The target is a retrotransposon gag domain-containing protein from the lamiids, a group of flowering plants; the sequence shown may be a single domain of it.

Target sequence: MGTIQNKLDGNSKLSMTYTKPYTQRIDNLKMPVGYQPQKFQQFDGKGNPKQHVAHFIETCNNAGTYGDHFVKQFVRSIKGNAFNWYTNLEASSIDSWGQLEQEFLNCFYSTRRTVSMIELTNSH

The binder is a helical minibinder of 68 residues.

Starting sequence: SIENMTRAELIDYGYENLLPVKYEVYKKHKDPELIKMGDELRDILFDGDIEEIKKKMKKYIKKIEELQ

The site on the target combines helical residues, including R76, F83, N84, T87 and N88, with loop residues such as T17, Y18, Y22 and P37 to K39. The binder's first helix lies across much of it, while the loop after its second helix meets target P37 to K39. Every structure and binding outcome here comes from a predictive model, and none is measured. Each mutant is built from and compared with the reference, the best design so far, which is initially the starting sequence.

V21Q pushes predicted binding downward. In the binder's first helix, V21 rests against target T17, whereas glutamine only grazes target M16 and Y18. The binder moves, and its E24 also leaves target T17. A compact nonpolar side chain probably suits this arrangement better than a flexible amide.

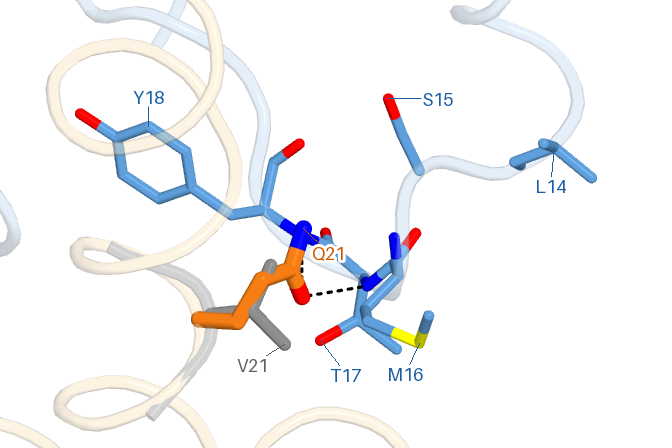
V21Q near target M16, T17 and Y18, with the old side chain gray, the new one orange and target residues blue. Each close-up shows one of several predicted models, with close polar atoms joined by dashes; the description keeps to bonds found in a majority of the models.

The K27R+F46Y mutant is predicted to bind the target less well. Binder R27 keeps lysine's hydrogen bond to target N88. In the binder's loop, Y46 retains phenylalanine's contacts with target P37, Q38 and K39 and adds a hydrogen bond to the Q38 backbone. The binder repositions, but these contacts do not explain the decline.

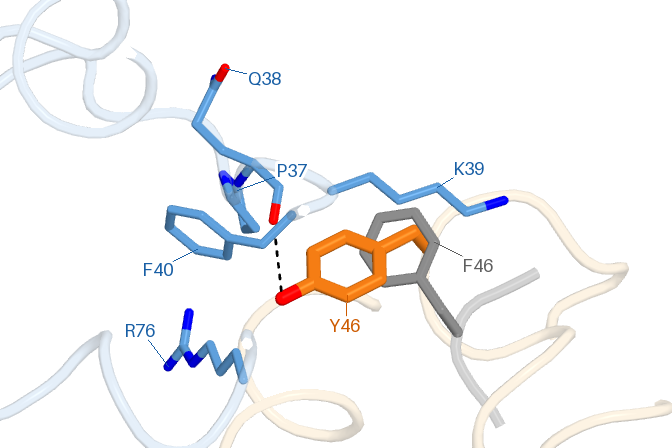
F46Y beside target P37, Q38 and K39.

Benchmarked against the reference, N4D+P20V+E24W ranks lower for predicted binding. Binder P20 nestles among target Y18, F83 and T87, while valine reaches only Y18. W24 gives up glutamate's contact with target T17, and loop position 4 stays clear of the target. Poorer packing along the first helix is a plausible cause, though no edit is isolated.

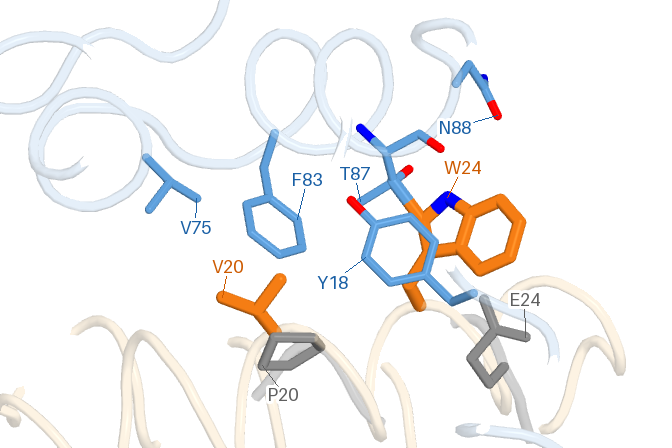
P20V+E24W near target Y18, F83 and T87, with the old binder laid onto the new pose.

The predicted effect of L18W+I64F+Q68Y on binding is negative. Binder I64, in the third helix, lies against target L14, while L18 brushes that residue and the terminal Q68 brushes target T17. None of the aromatic replacements holds a contact, and binder P20 slips off target F83. Added bulk seems to buy no packing here.

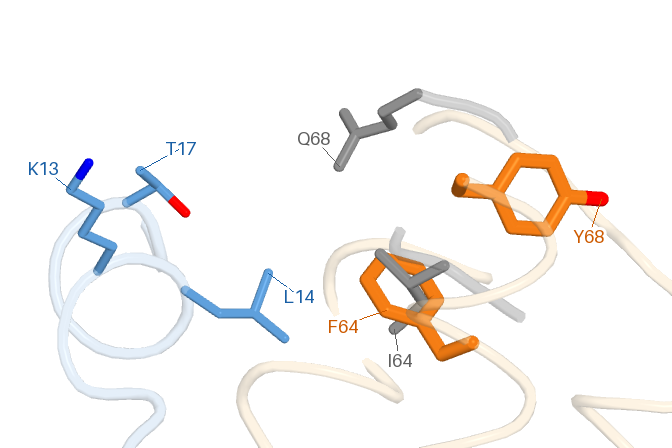
I64F+Q68Y near target K13, L14 and T17.

Evaluated for its effect on binding, E24I receives a favorable prediction. Glutamate in the binder's first helix leans on target T17; isoleucine settles against target Y18 instead. A branched hydrocarbon likely suits the aromatic ring better than a carboxylate, which is costly to remove from water. This mutant becomes the reference.

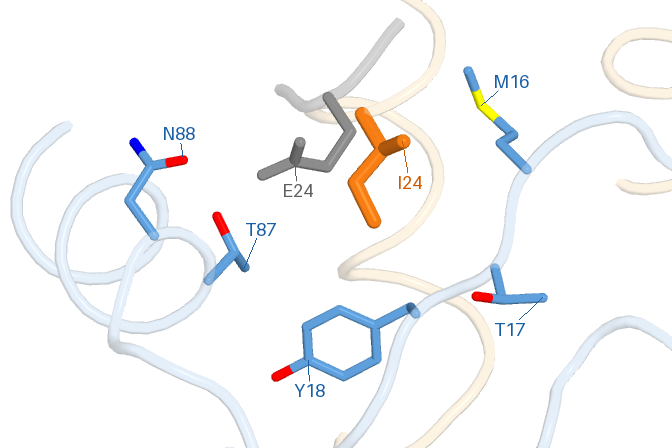
E24I beside target T17 and Y18.

What D12E+L18F+F46Y produces is much weaker predicted binding. Binder E12 preserves the salt bridge to target R76 and reaches P37, Y46 bonds to the target Q38 backbone, and position 18 makes no contact either way. However, the binder shifts, parting its E16 from target Y22 and its L19 from target F83. These losses may outweigh the local gains.

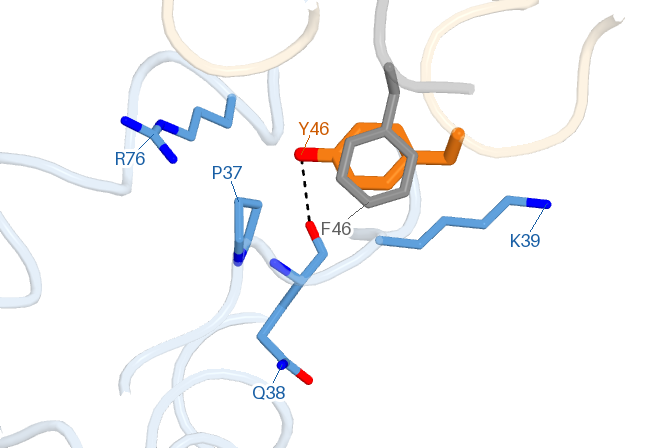
F46Y with target P37, Q38, K39 and R76.

V25T drives predicted binding sharply downward. Binder V25, in the first helix, sits against target M16, and threonine fails to hold that contact. The two side chains have nearly the same shape, so the likely cause is a hydroxyl replacing a methyl beside the nonpolar methionine.

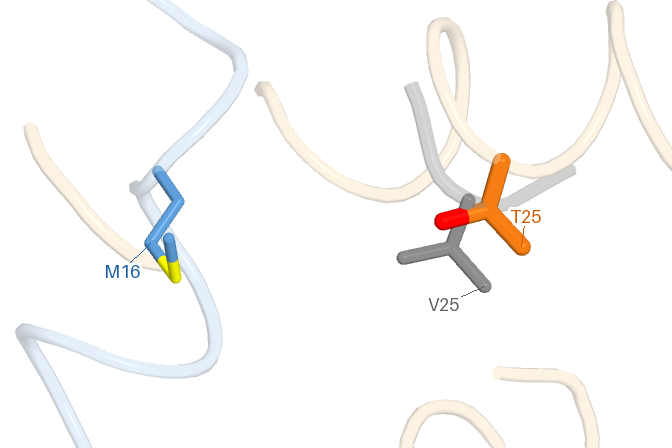
V25T next to target M16.

The K27R+F46Y mutant, now built on E24I, is predicted to bind better. Where lysine bonds only to target N88, binder R27 also hydrogen-bonds to T87 and to the side chain and backbone of N84, as a broad guanidinium group can. Y46 again bonds to the target Q38 backbone. Only position 24 differs from the earlier attempt, so I24 may favor a placement that lets the pair pay off. Both edits are carried forward.

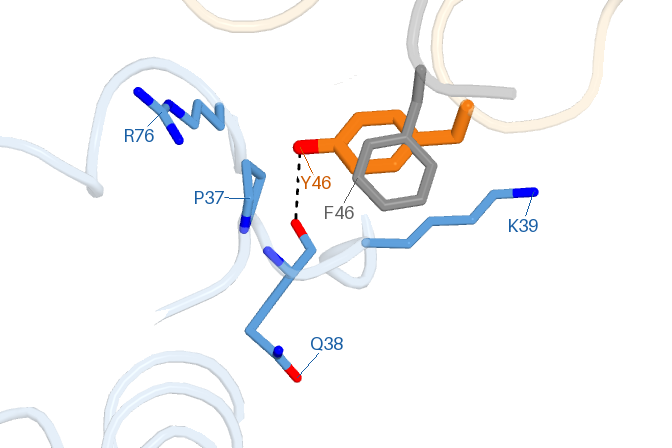
F46Y alongside target P37, Q38 and K39.

Against this reference, A8E+V21Q ranks far lower for predicted binding. Binder E8, in the first helix, keeps alanine's contact with target P37 and adds a salt bridge to R76. Q21, however, surrenders valine's hold on target L14 and T17, and binder I24 and I61 lose contacts with that same stretch. The lost packing probably outweighs the new charge pair.

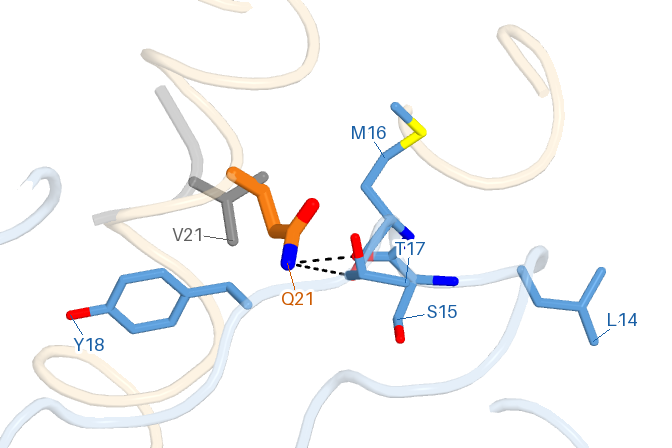
V21Q near the target stretch from L14 to Y18.

The predicted effect of E16G+R27P on binding is roughly neutral. Binder E16 lies along target K20 and hydrogen-bonds to Y22, while glycine merely skims Y18 and K20. Proline abandons arginine's bonds to target N84, T87 and N88. The contacts do not explain this tolerance, but it suggests that these bonds are not indispensable. The reference stands.

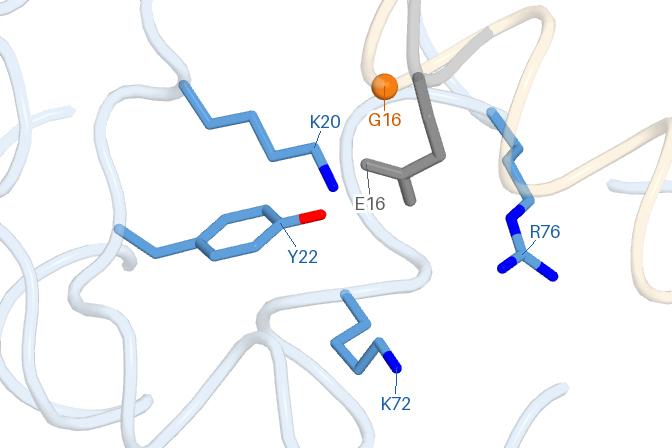
E16G near target K20 and Y22.

For E16D+Y46F+I64K, the computed verdict on binding is about neutral. The shorter binder D16 trades the hydrogen bond to target Y22 for a salt bridge with K20. F46 loses the bond to the target Q38 backbone but adds contact with R76, and K64 lets go of target L14. Gains and losses may cancel, and the edits are not kept.

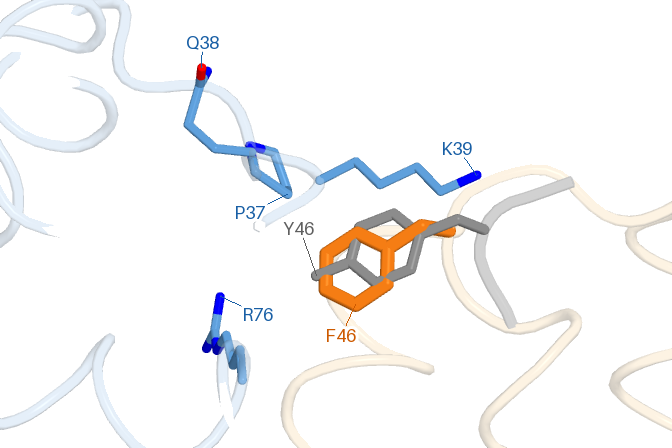
Y46F with target P37, Q38, K39 and R76.

Y13R+Y23L produces far weaker predicted binding. In the reference's first helix, Y13 hydrogen-bonds to target N11, while Y23 covers target F83, N84 and T87 and bonds to the G80 backbone. Leucine cannot make such a side-chain bond. The mutant cannot be placed reliably on the target, so its contacts are unknown and neither edit can be singled out.

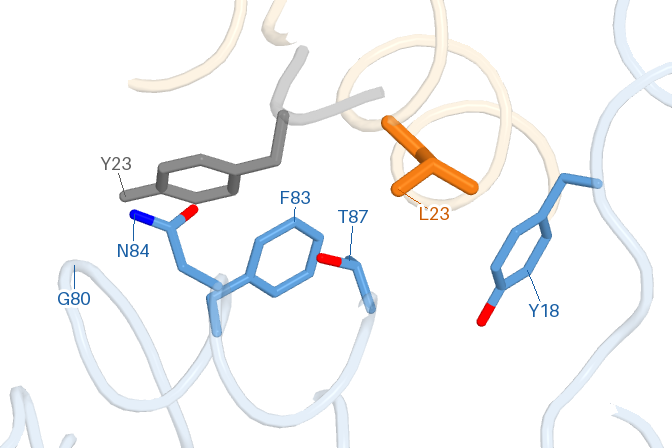
Y23L near target G80, F83, N84 and T87.

P20N+R27H sends predicted binding steeply downward. Polar N20 loses proline's contacts with target Y18 and F83 and scarcely reaches K20. Binder H27 bonds to target N88 and the T87 backbone but no longer to N84, and L19 slides off target F83. Since an earlier mutant tolerates losing R27, suspicion falls more on the loss of P20.

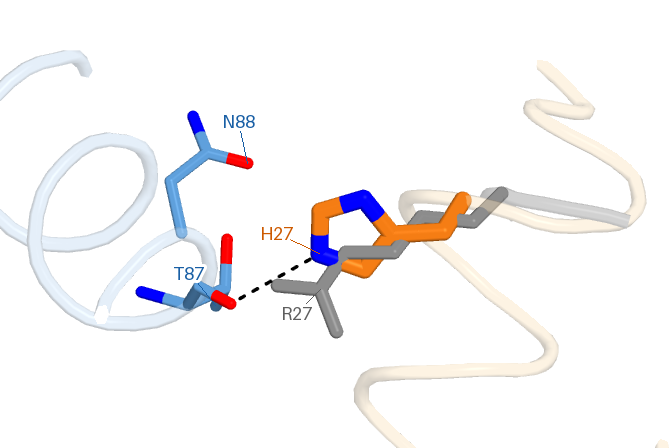
R27H beside target T87 and N88, with the old binder laid onto the new pose.

The V21Q mutant of the current reference is predicted to bind less well. Binder V21 lies against target L14 and T17, whereas glutamine makes only glancing contact with M16, T17 and Y18. With the edit isolated, the inference is firmer: while valine is engaged with this stretch, glutamine is a poor substitute.

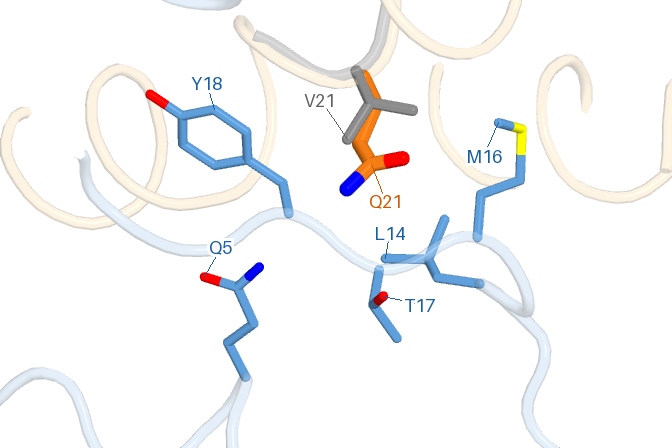
V21Q among target L14, M16, T17 and Y18.

Compared with the reference, A8E+Y23Q ranks higher for predicted binding. Unlike alanine, binder E8 forms a salt bridge with target R76. Q23 gives up tyrosine's contact with target T87 and its bond to the G80 backbone, but stays against F83 and N84 and hydrogen-bonds to N84. The binder shifts, bringing its P20 onto target T87. Pairing acid with base and amide with amide may both help, and the two edits pass into the reference.

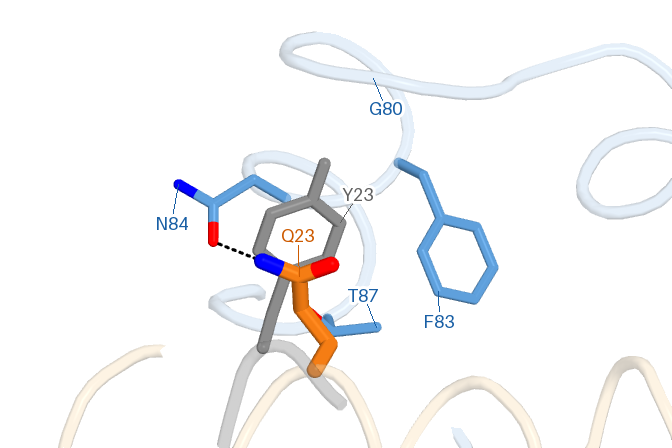
Y23Q with target G80, F83, N84 and T87.

The predicted effect of I11A+V21Q+Y60L on binding is positive. In this reference, binder V21 no longer has a lasting target contact, so glutamine, which brushes target M16, presumably has little to lose. A11 sheds isoleucine's packing against target P37 and R76, and position 60, in the third helix, stays off the target. Binder Y46 switches its hydrogen bond from the target Q38 backbone to that of P37. The contacts do not clearly explain the gain, and all three edits are carried forward.

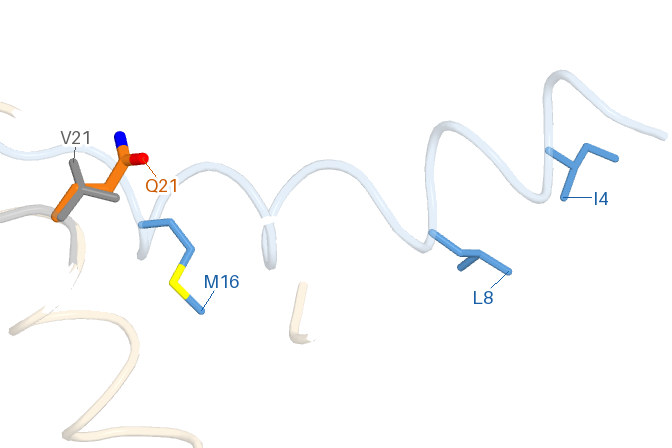
V21Q near target I4, L8 and M16.

On evaluation, Y15F+E16K+Q23A receives a strongly unfavorable binding prediction. Binder F15 keeps tyrosine's contact with target R76. K16 leaves target K20 and Y22 and lands beside K72, putting positive charges together, while A23 loses the bond to target N84 and hardly reaches F83 or T87. Repulsion and lost packing may both contribute.

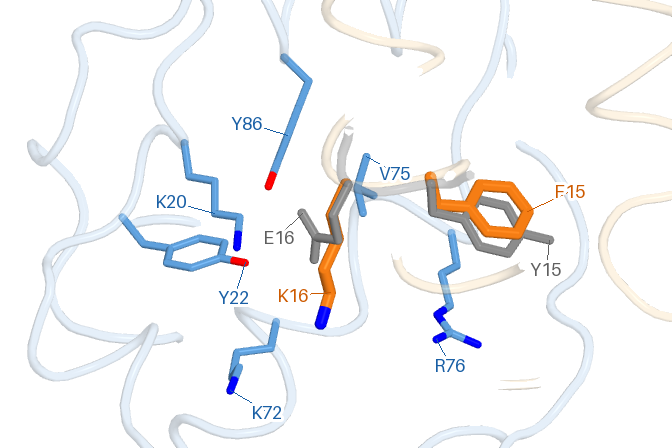
Y15F+E16K near target K20, Y22, K72 and R76.

What E16W+R27Y yields is much weaker predicted binding. Large rings replace binder E16, which bonds to target Y22, and R27, which bonds to target N84 and T87. No trustworthy placement emerges, so new contacts cannot be read. Glycine and proline are tolerated together at these positions in an earlier reference, which points toward crowding more than missing bonds.

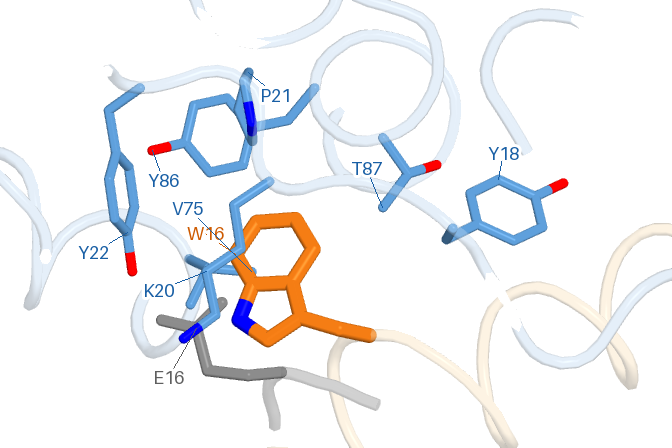
E16W near target Y18, K20 and Y22.

A11E+Y15F pushes predicted binding downward. Binder A11 lightly touches target R76; glutamate only grazes P37 and forms no salt bridge. F15 remains against target R76, as tyrosine does. The contacts leave the decline unexplained, and neither edit is isolated.

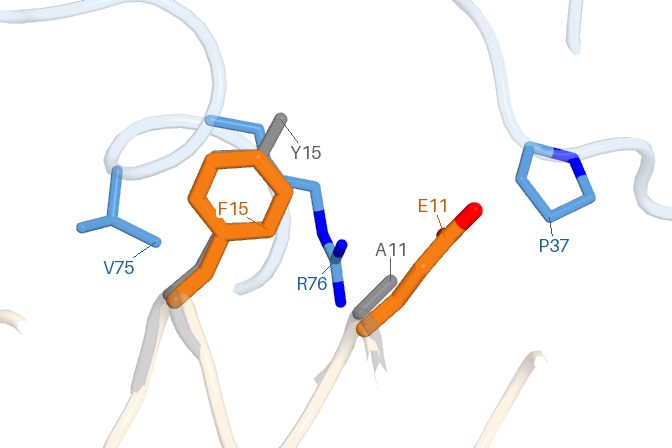
A11E+Y15F near target P37, V75 and R76.

The best design overall is the reference established by I11A+V21Q+Y60L, which also carries A8E+Y23Q+E24I+K27R+F46Y. It is predicted to bind far better than the start, with a confidently modelled interface.

Final sequence: SIENMTREELADYGYENLLPQKQIVYRKHKDPELIKMGDELRDILYDGDIEEIKKKMKKLIKKIEELQ

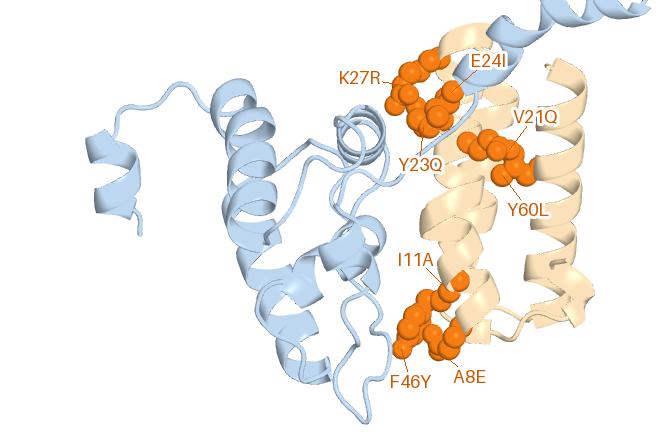
The whole final complex, with the target pale blue, the binder pale orange and the side chains that differ from the start as orange spheres.

The predictions favor a first helix that brings nonpolar side chains to the target's aromatic residues: binder L19 on F83, P20 among Y18, F83 and T87, and I24 on Y18. Of these, isoleucine at 24 has direct support from a single edit. Binder position 25 likewise favors valine over threonine where it meets target M16.

Around this core, the predictions favor polar side chains matched to their neighbors. Binder Q23 bonds to target N84, R27 to N84 and T87, and E16 to Y22, although the bonds from 16 and 27 appear dispensable. Binder Y15 lies against target R76, and E8 against P37. In the binder's loop, an aromatic ring at 46 covers target P37 to K39, with D47 pairing with K39.

The predictions argue against replacing binder P20, putting a positive charge at 16, placing large rings at 16 and 27 together, or using leucine or alanine at 23, though each warning comes from combined edits. They also depend on context: glutamine at binder position 21 is disfavored while valine there is engaged with the target, and appears acceptable once that contact is gone.